# Side-chain swaps in a minibinder against a Fur family regulator

The target is a Fur family transcriptional regulator from Cytophagales.

Target sequence: MLVYSELRQMLKDHGLRVTDCRLDVLSIFKASKHALTSRHLEDELTGYDRVTLFRTLNSFIENGVVHKIPDDSGIARYGICDEQCAPKDHHHDHVHFKCTDCGHVDCLPNYSVPHMDIPGYLIHETKMIMNGLCKSCYSK

Starting binder: GKKKKKANGVPTEEDRIRARRLIERIMQGSKEAARELIRLINNGELSDQLLKEIYRILEERIKVSDNMYAKHRALKVIMAIDMYLERRARQ

The predicted pose of the binder on its target:
């Protein structure tokens, strides 16, 4: 269930003032099961220019509302951070999955990146993306 | 023809049928249906009882939909209902 007060509170919890544009961008992320590109935002939110959408997206990244997902396709993707992405906790240690058939990218927050302690190295972050077939494509 | 009821009245069958038709189009991905329903909400053309009914229907439809754009547009309608009712409660 998603309600206006929930979306407003989510913005406030991440240190962001509520605006119509921020509510619109947040709502499309909440409606999506998959990671989104900036084109997804531009195509759906035609009432805002690209500069406004870009600034909103960057603000969400800086404040931990969404995170940028690494992808070797050259197209940046973004996913919502609803369980560990507080502004003061920049921890992004969960797994992402790219389906090689449909191209969707999913964040898998219930699966942890394996911890590794490598003597002599200070690890600031570990990013894991797997490639394979998603549930929908695998069952066909 | 019949006149539409004010927002504070009991919903008419005409209004209920119109709202149901708009919801179906929204869940099929229509931007125009979402804009129209939001317009009706903001103009006070739908009763409070019907607004609450629309809210519950859209919540259930969002839970089972695979269409990201339809879900987003349904969420915008839900937010419009919340904003409208909140605004009226403050006045």
């Amino acid at each position: 269930m998603l309600v206006y007060s929930e979306l407003r509170q989510m913005l406030k919890d991440h240190g962001l003032r509520v605006t119509d544009c921020r509510l619109d961008v947040l709502s499309i992320f909440k409606a999506s099961k998959h990671a989104l590109t900036s084109r997804h935002l531009e195509d759906e939110l035609t009432g805002y220019d690209r500069v406004t959408l870009f600034r909103t997206l960057n603000s969400f990244i800086e404040n931990g509302v969404v995170h940028k997902i690494p992808d070797d396709s050259g197209i940046a993707r973004y996913g919502i951070c609803d369980e560990q992405c507080a502004p003061k906790d920049h921890h992004h240690d969960h797994v992402h999955f790219k389906c090689t058939d449909c191209g969707h990218v999913d964040c898998l927050p219930n699966y942890s990146v394996p911890h590794m302690d490598i003597p002599g190295y200070l690890i600031h972050e570990t990013k894991m993306i797997m490639n394979g077939l998603c549930k929908s494509c695998y069952s066909k | 023809g019949k006149k539409k009821k004010k927002a504070n009245g009991v919903p008419t069958e005409e209004d209920r049928i119109r709202a149901r038709r708009l919801i179906e189009r929204i869940m099929q991905g229509s931007k125009e249906a979402a804009r129209e329903l939001i317009r009706l909400i903001n103009n006070g053309e739908l009763s409070d009882q019907l607004l609450k009914e629309i809210y519950r229907i859209l919540e259930e439809r969002i839970k089972v939909s695979d269409n990201m754009y339809a879900k987003h547009r349904a969420l915008k309608v839900i937010m419009a209902i919340d904003m409208y009712l909140e605004r009226r409660a403050r006045q």

Every structure and outcome described here is a computed prediction rather than a measurement.

## L75K

Binder L75, on helix 4, rests against target A31. Would a lysine variant be preferred over the parent, meaning the best design so far?

No, the parent is predicted to bind far better and is kept. The variant has no reliable placement, perhaps because a long, charged side chain fits poorly where compact, nonpolar leucine sits.

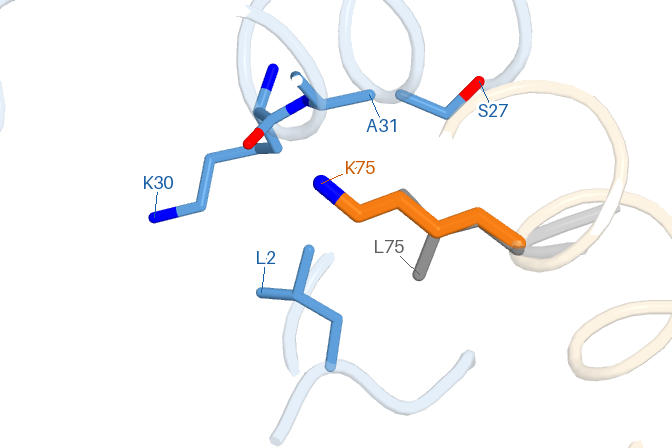
L75K laid onto the parent's pose, with the old side chain gray, the new one orange, and target L2, S27, K30 and A31 blue. Each close-up shows one of several predicted models, with close polar atoms joined by dashes; the description keeps to bonds found in a majority of the models.

## Y55F

Binder Y55, on helix 3, grazes target L2 and V3. What is expected from phenylalanine, which lacks the hydroxyl?

Predicted binding is impaired. F55 lies against target M1, and the contacts do not explain the loss.

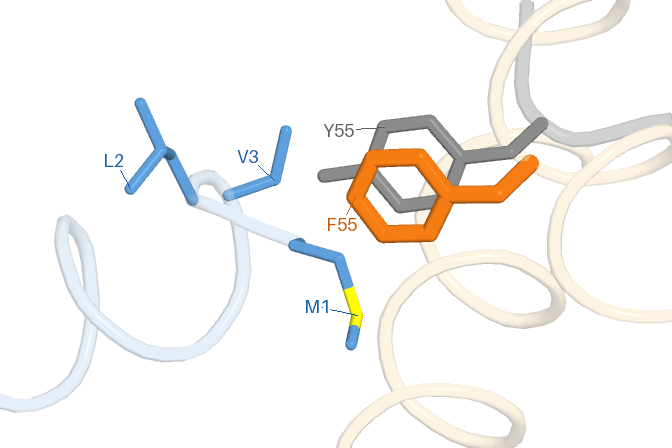
Y55F beside target M1, L2 and V3.

## K71R

Binder K71, on helix 4, touches target A31 and hydrogen-bonds to its backbone. Does arginine raise, lower or preserve binding?

It raises predicted binding, and this variant becomes the parent. R71 keeps both interactions and reaches target K33, despite their like charges. Binder L75 gains contact with target V3 and S27, and binder D82 bonds to the backbone of target M1, while binder M79 leaves target Y4. The benefit may come from how the whole helix settles.

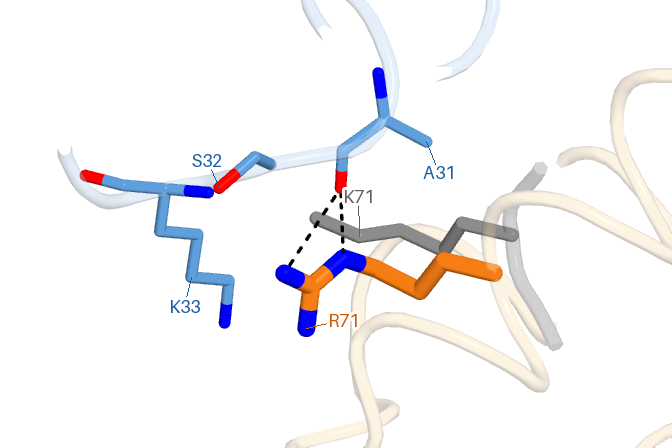
K71R beside target A31, S32 and K33.

## I78A

Binder I78, on helix 4, leans on target V3. Would alanine compromise the binder's hold?

Unlikely; the predicted hold stays about the same, and without a gain the swap is not kept. A78 only brushes V3, but binder Y55 now meets that residue, possibly compensating.

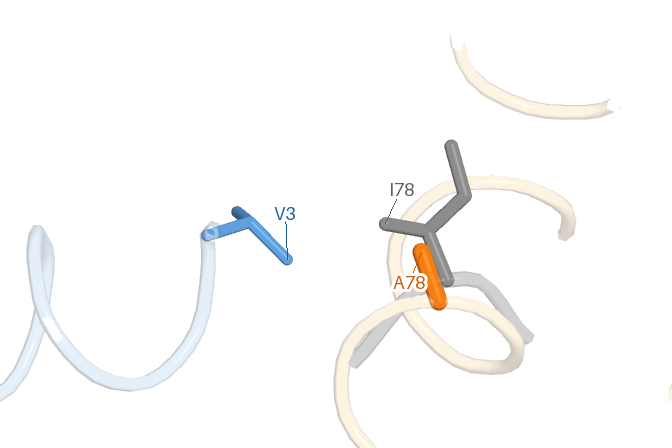
I78A beside target V3.

## E86F

Binder E86, on helix 4, touches target Y4 and forms a salt bridge with target R8. Would a phenylalanine variant be preferred?

No, the parent is expected to bind better. F86 makes no lasting target contact, and losing the charge pair is the likely cost.

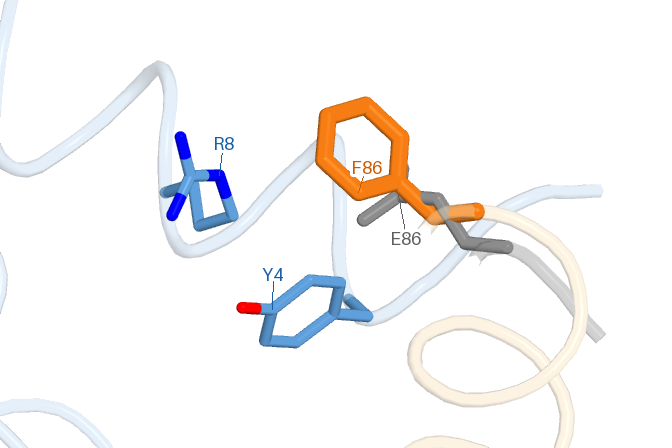
E86F with target Y4 and R8.

## M83Q

Binder M83, on helix 4, lies against target Y4. How should glutamine compare?

Predicted binding is comparable to the parent's. Q83 still meets Y4, suggesting that a polar side chain of similar length can serve here.

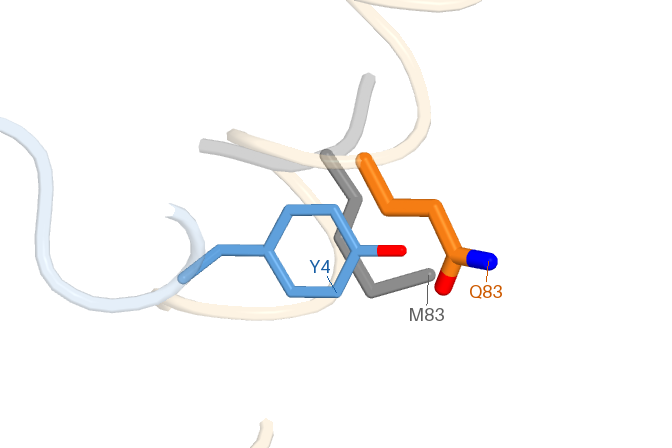
M83Q beside target Y4.

## R73A

Binder R73, on helix 4, forms a salt bridge with target E44. Does alanine strengthen, weaken or preserve binding?

It weakens predicted binding. A73 has no stable contact with the target. Binder K31 trades its hydrogen bond to the E44 backbone for a salt bridge with that residue, which apparently does not make up for the arginine.

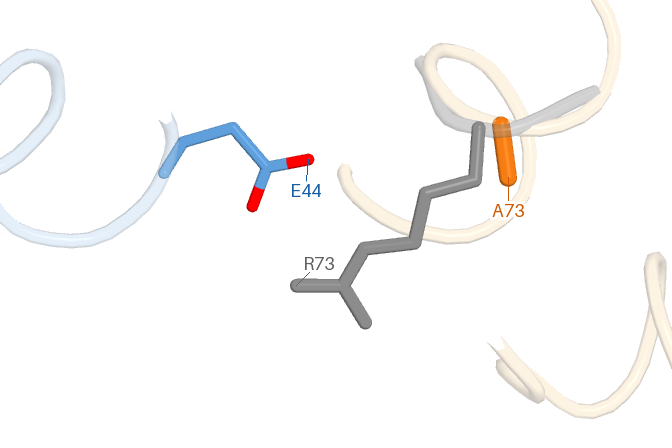
R73A with target E44.

## L75Y

In the current parent, binder L75 sits against target V3 and S27. Would tyrosine loosen the hold?

Yes, the predicted hold is far weaker. Y75 keeps both contacts and adds target K30 and A31, so touching more residues need not mean fitting better. Together with the lysine result, this suggests a site unsuited to longer, more polar side chains.

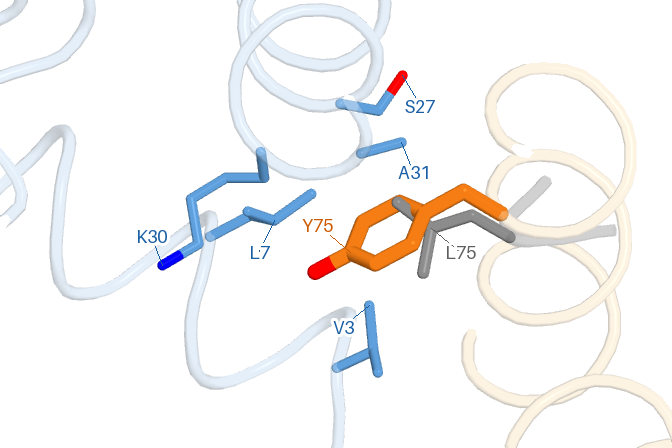
L75Y among target V3, L7, S27, K30 and A31.

## L46F

Binder L46 lies in a loop and has no consistent target contact. Would a phenylalanine variant engage the target better?

No; neither is predicted to bind better. F46 also stays off the interface, which probably explains the indifference.

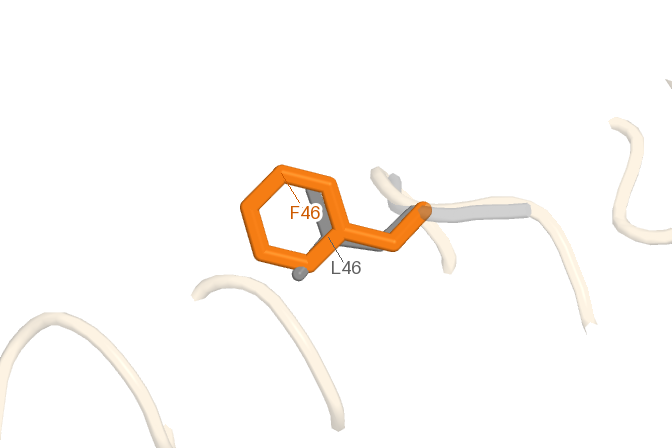
L46F, with no target residue near enough to show.

## D82S

Binder D82, on helix 4, touches target M1 and Y4 and hydrogen-bonds to the backbone of both. What outcome is expected from serine?

Predicted binding is severely impaired, and the variant cannot be placed with confidence. A carboxylate can accept hydrogen bonds from the exposed backbone NH groups at the start of a helix, where target Y4 sits. Short, neutral serine is probably a poor substitute.

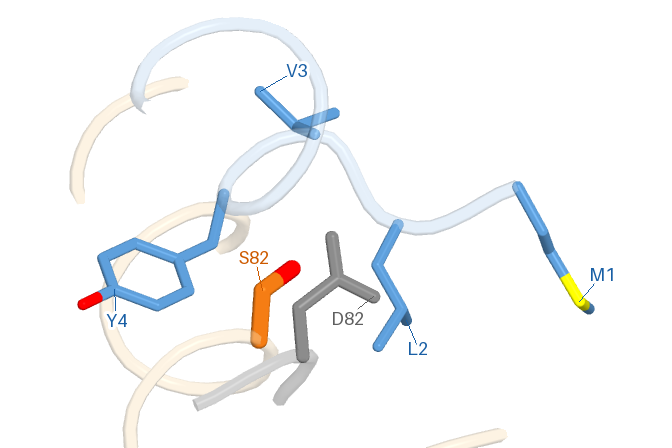
D82S with target M1, L2, V3 and Y4.

## Y55R

In the current parent, binder Y55 touches target M1 and hydrogen-bonds to the backbone of target M1 and L2. Does arginine raise, lower or preserve binding?

It preserves predicted binding. R55 merely skims target L2 and V3, so those bonds seem dispensable. Given the phenylalanine result, a polar tip may help here, although that swap has a different parent.

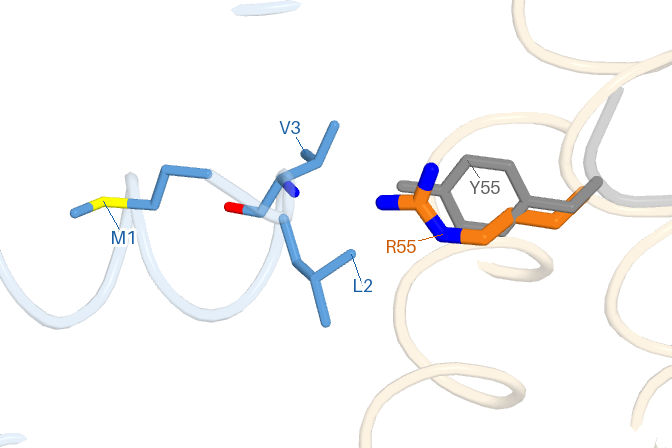
Y55R beside target M1, L2 and V3.

## E86D

Binder E86 pairs with target R8 and touches target Y4. Would aspartate, with the same charge and one carbon fewer, compromise the hold?

Yes, the hold is predicted to weaken. D86 maintains neither contact. Since phenylalanine also does worse, the position appears to need both negative charge and reach.

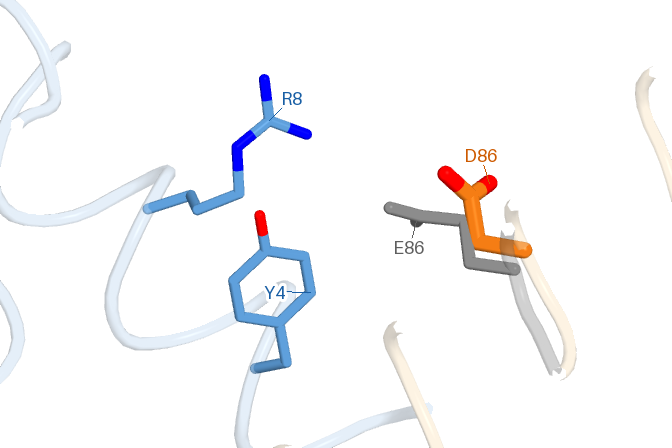
E86D with target Y4 and R8.

## D82M

Binder D82 hydrogen-bonds to the target backbone at M1 and Y4. Would a methionine variant be preferred?

No, the parent is predicted to bind far better, and no trustworthy bound arrangement emerges. Methionine, like serine, lacks the carboxylate, which points to that group as the important feature.

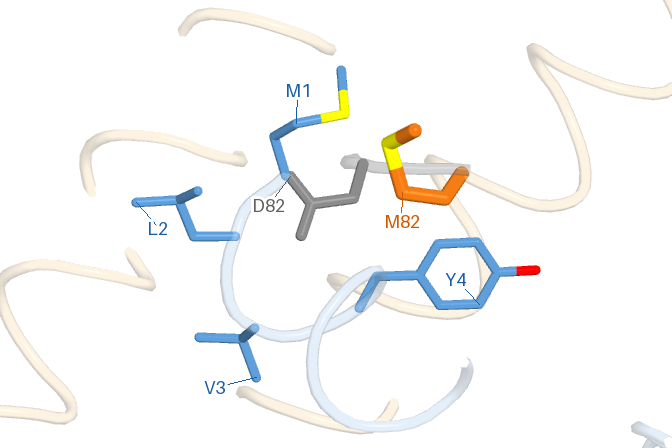
D82M with target M1, L2, V3 and Y4.

## R35E

Binder R35, on helix 2, makes no persistent target contact. What is expected from reversing its charge?

Predicted binding is comparable to the parent's. E35 finds no regular partner on the target either, so its charge probably matters little.

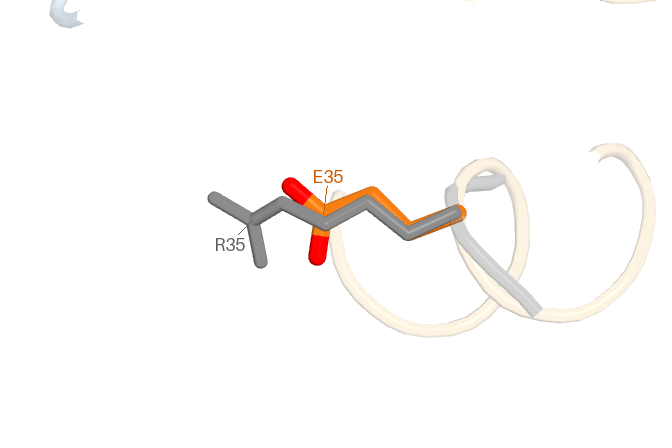
R35E, with no target residue close enough to appear.

## M79D

Binder M79, on helix 4, nestles against target L7. Does aspartate increase, reduce or maintain binding?

It sharply reduces predicted binding and leaves the binder's placement uncertain. Burying a charge against leucine would mean shedding water with no opposite charge to compensate, a likely source of the loss.

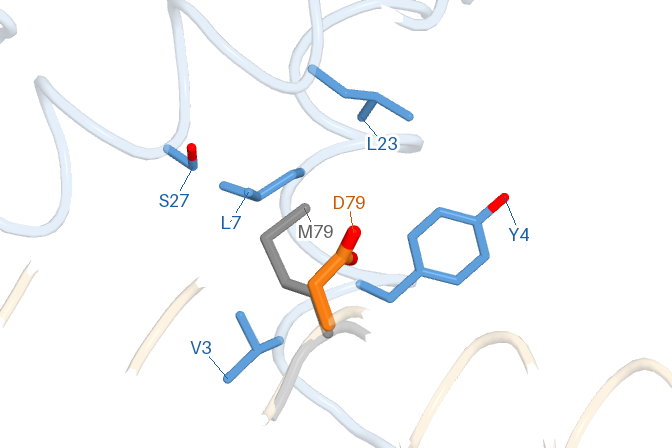
M79D laid onto the parent's pose, with target V3, Y4, L7, L23 and S27.

## M79N

Would swapping binder M79 for uncharged asparagine, at the same contact with target L7, compromise the hold?

Yes, the predicted hold is much weaker, again without a dependable pose. Charge alone therefore cannot explain both results; the site probably needs methionine's length, its nonpolar character, or both.

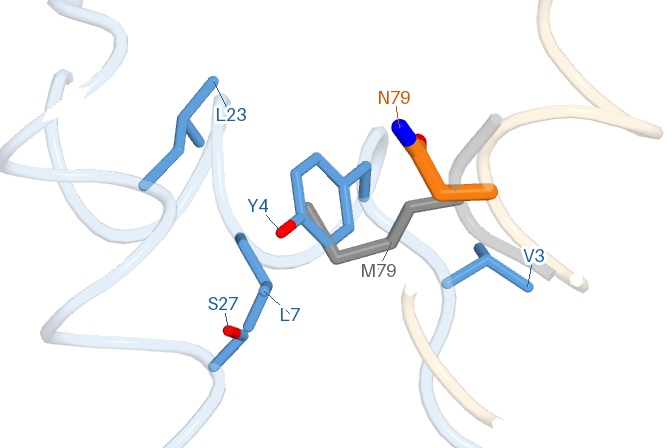
M79N with target V3, Y4, L7, L23 and S27.

## M83Y

Binder M83 contacts target Y4. Would a variant with tyrosine here be preferred?

No; predicted binding is about equal. Y83 keeps the Y4 contact, as glutamine does, so this position seems to accept quite different side chains.

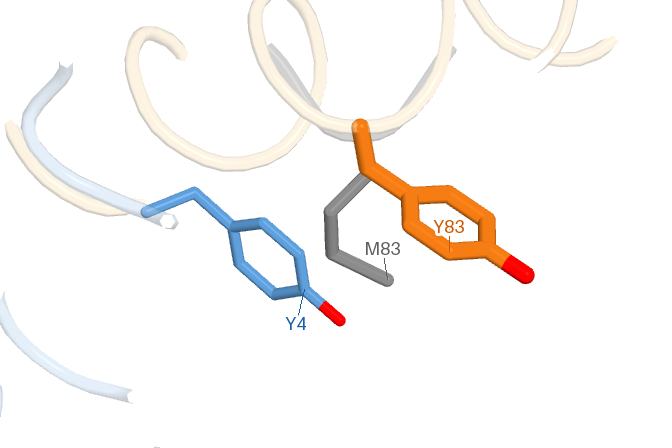
M83Y beside target Y4.

## M68L

Binder M68, on helix 4, touches target S32 in a loop. What outcome is expected from leucine?

Predicted binding improves, and the swap is kept. L68 retains S32 and adds target L36 and H40, while binder M79 regains target Y4. Branched leucine may fill this patch more snugly than flexible methionine.

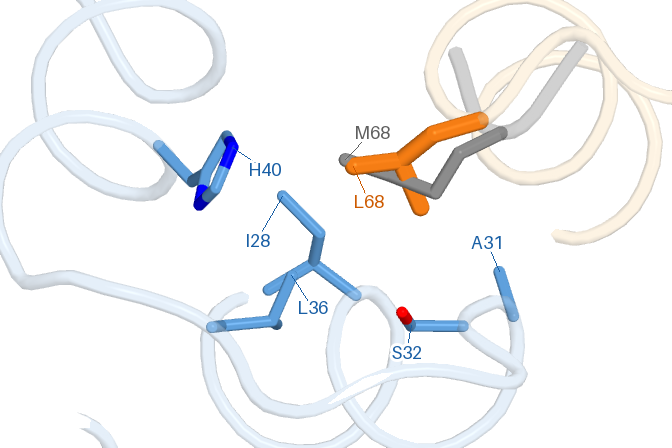
M68L among target I28, A31, S32, L36 and H40.

## K71R+M68L and what the target wants

The best design overall is K71R+M68L, predicted to bind far better than the starting binder, with a confidently modelled interface.

Final binder: GKKKKKANGVPTEEDRIRARRLIERIMQGSKEAARELIRLINNGELSDQLLKEIYRILEERIKVSDNLYARHRALKVIMAIDMYLERRARQ

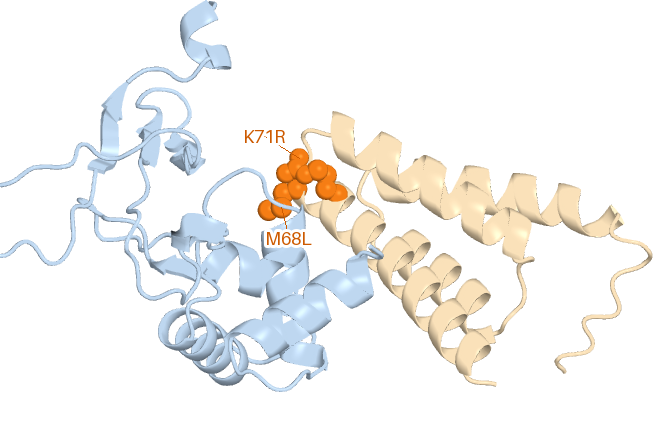
The final complex, with the target pale blue, the binder pale orange, and the side chains changed by K71R+M68L as orange spheres.

The predictions favor an interface carried by binder helix 4, with well-fitted nonpolar side chains at three positions: L68 against target S32, L36 and H40; L75 against target V3, S27, K30 and A31; and M79 against target Y4, L7 and S27.

Among polar groups, they favor binder D82 bonding to the backbone at the target's N-terminal end, binder E86 reaching target R8, binder R73 pairing with target E44, and binder R71 bonding to the backbone of target A31. Binder H72 also bonds to target S27 and E44, and binder K76 pairs with target D24, though no variant tests either.

Binder positions 35, 46, 78 and 83 tolerate the swaps tried, while 55 accepts arginine but fares worse with phenylalanine. The predictions argue most strongly against lysine or tyrosine at 75, short polar residues at 79, and losing the carboxylate at 82. Breaking the salt bridges at 73 or 86 carries a smaller but clear predicted cost.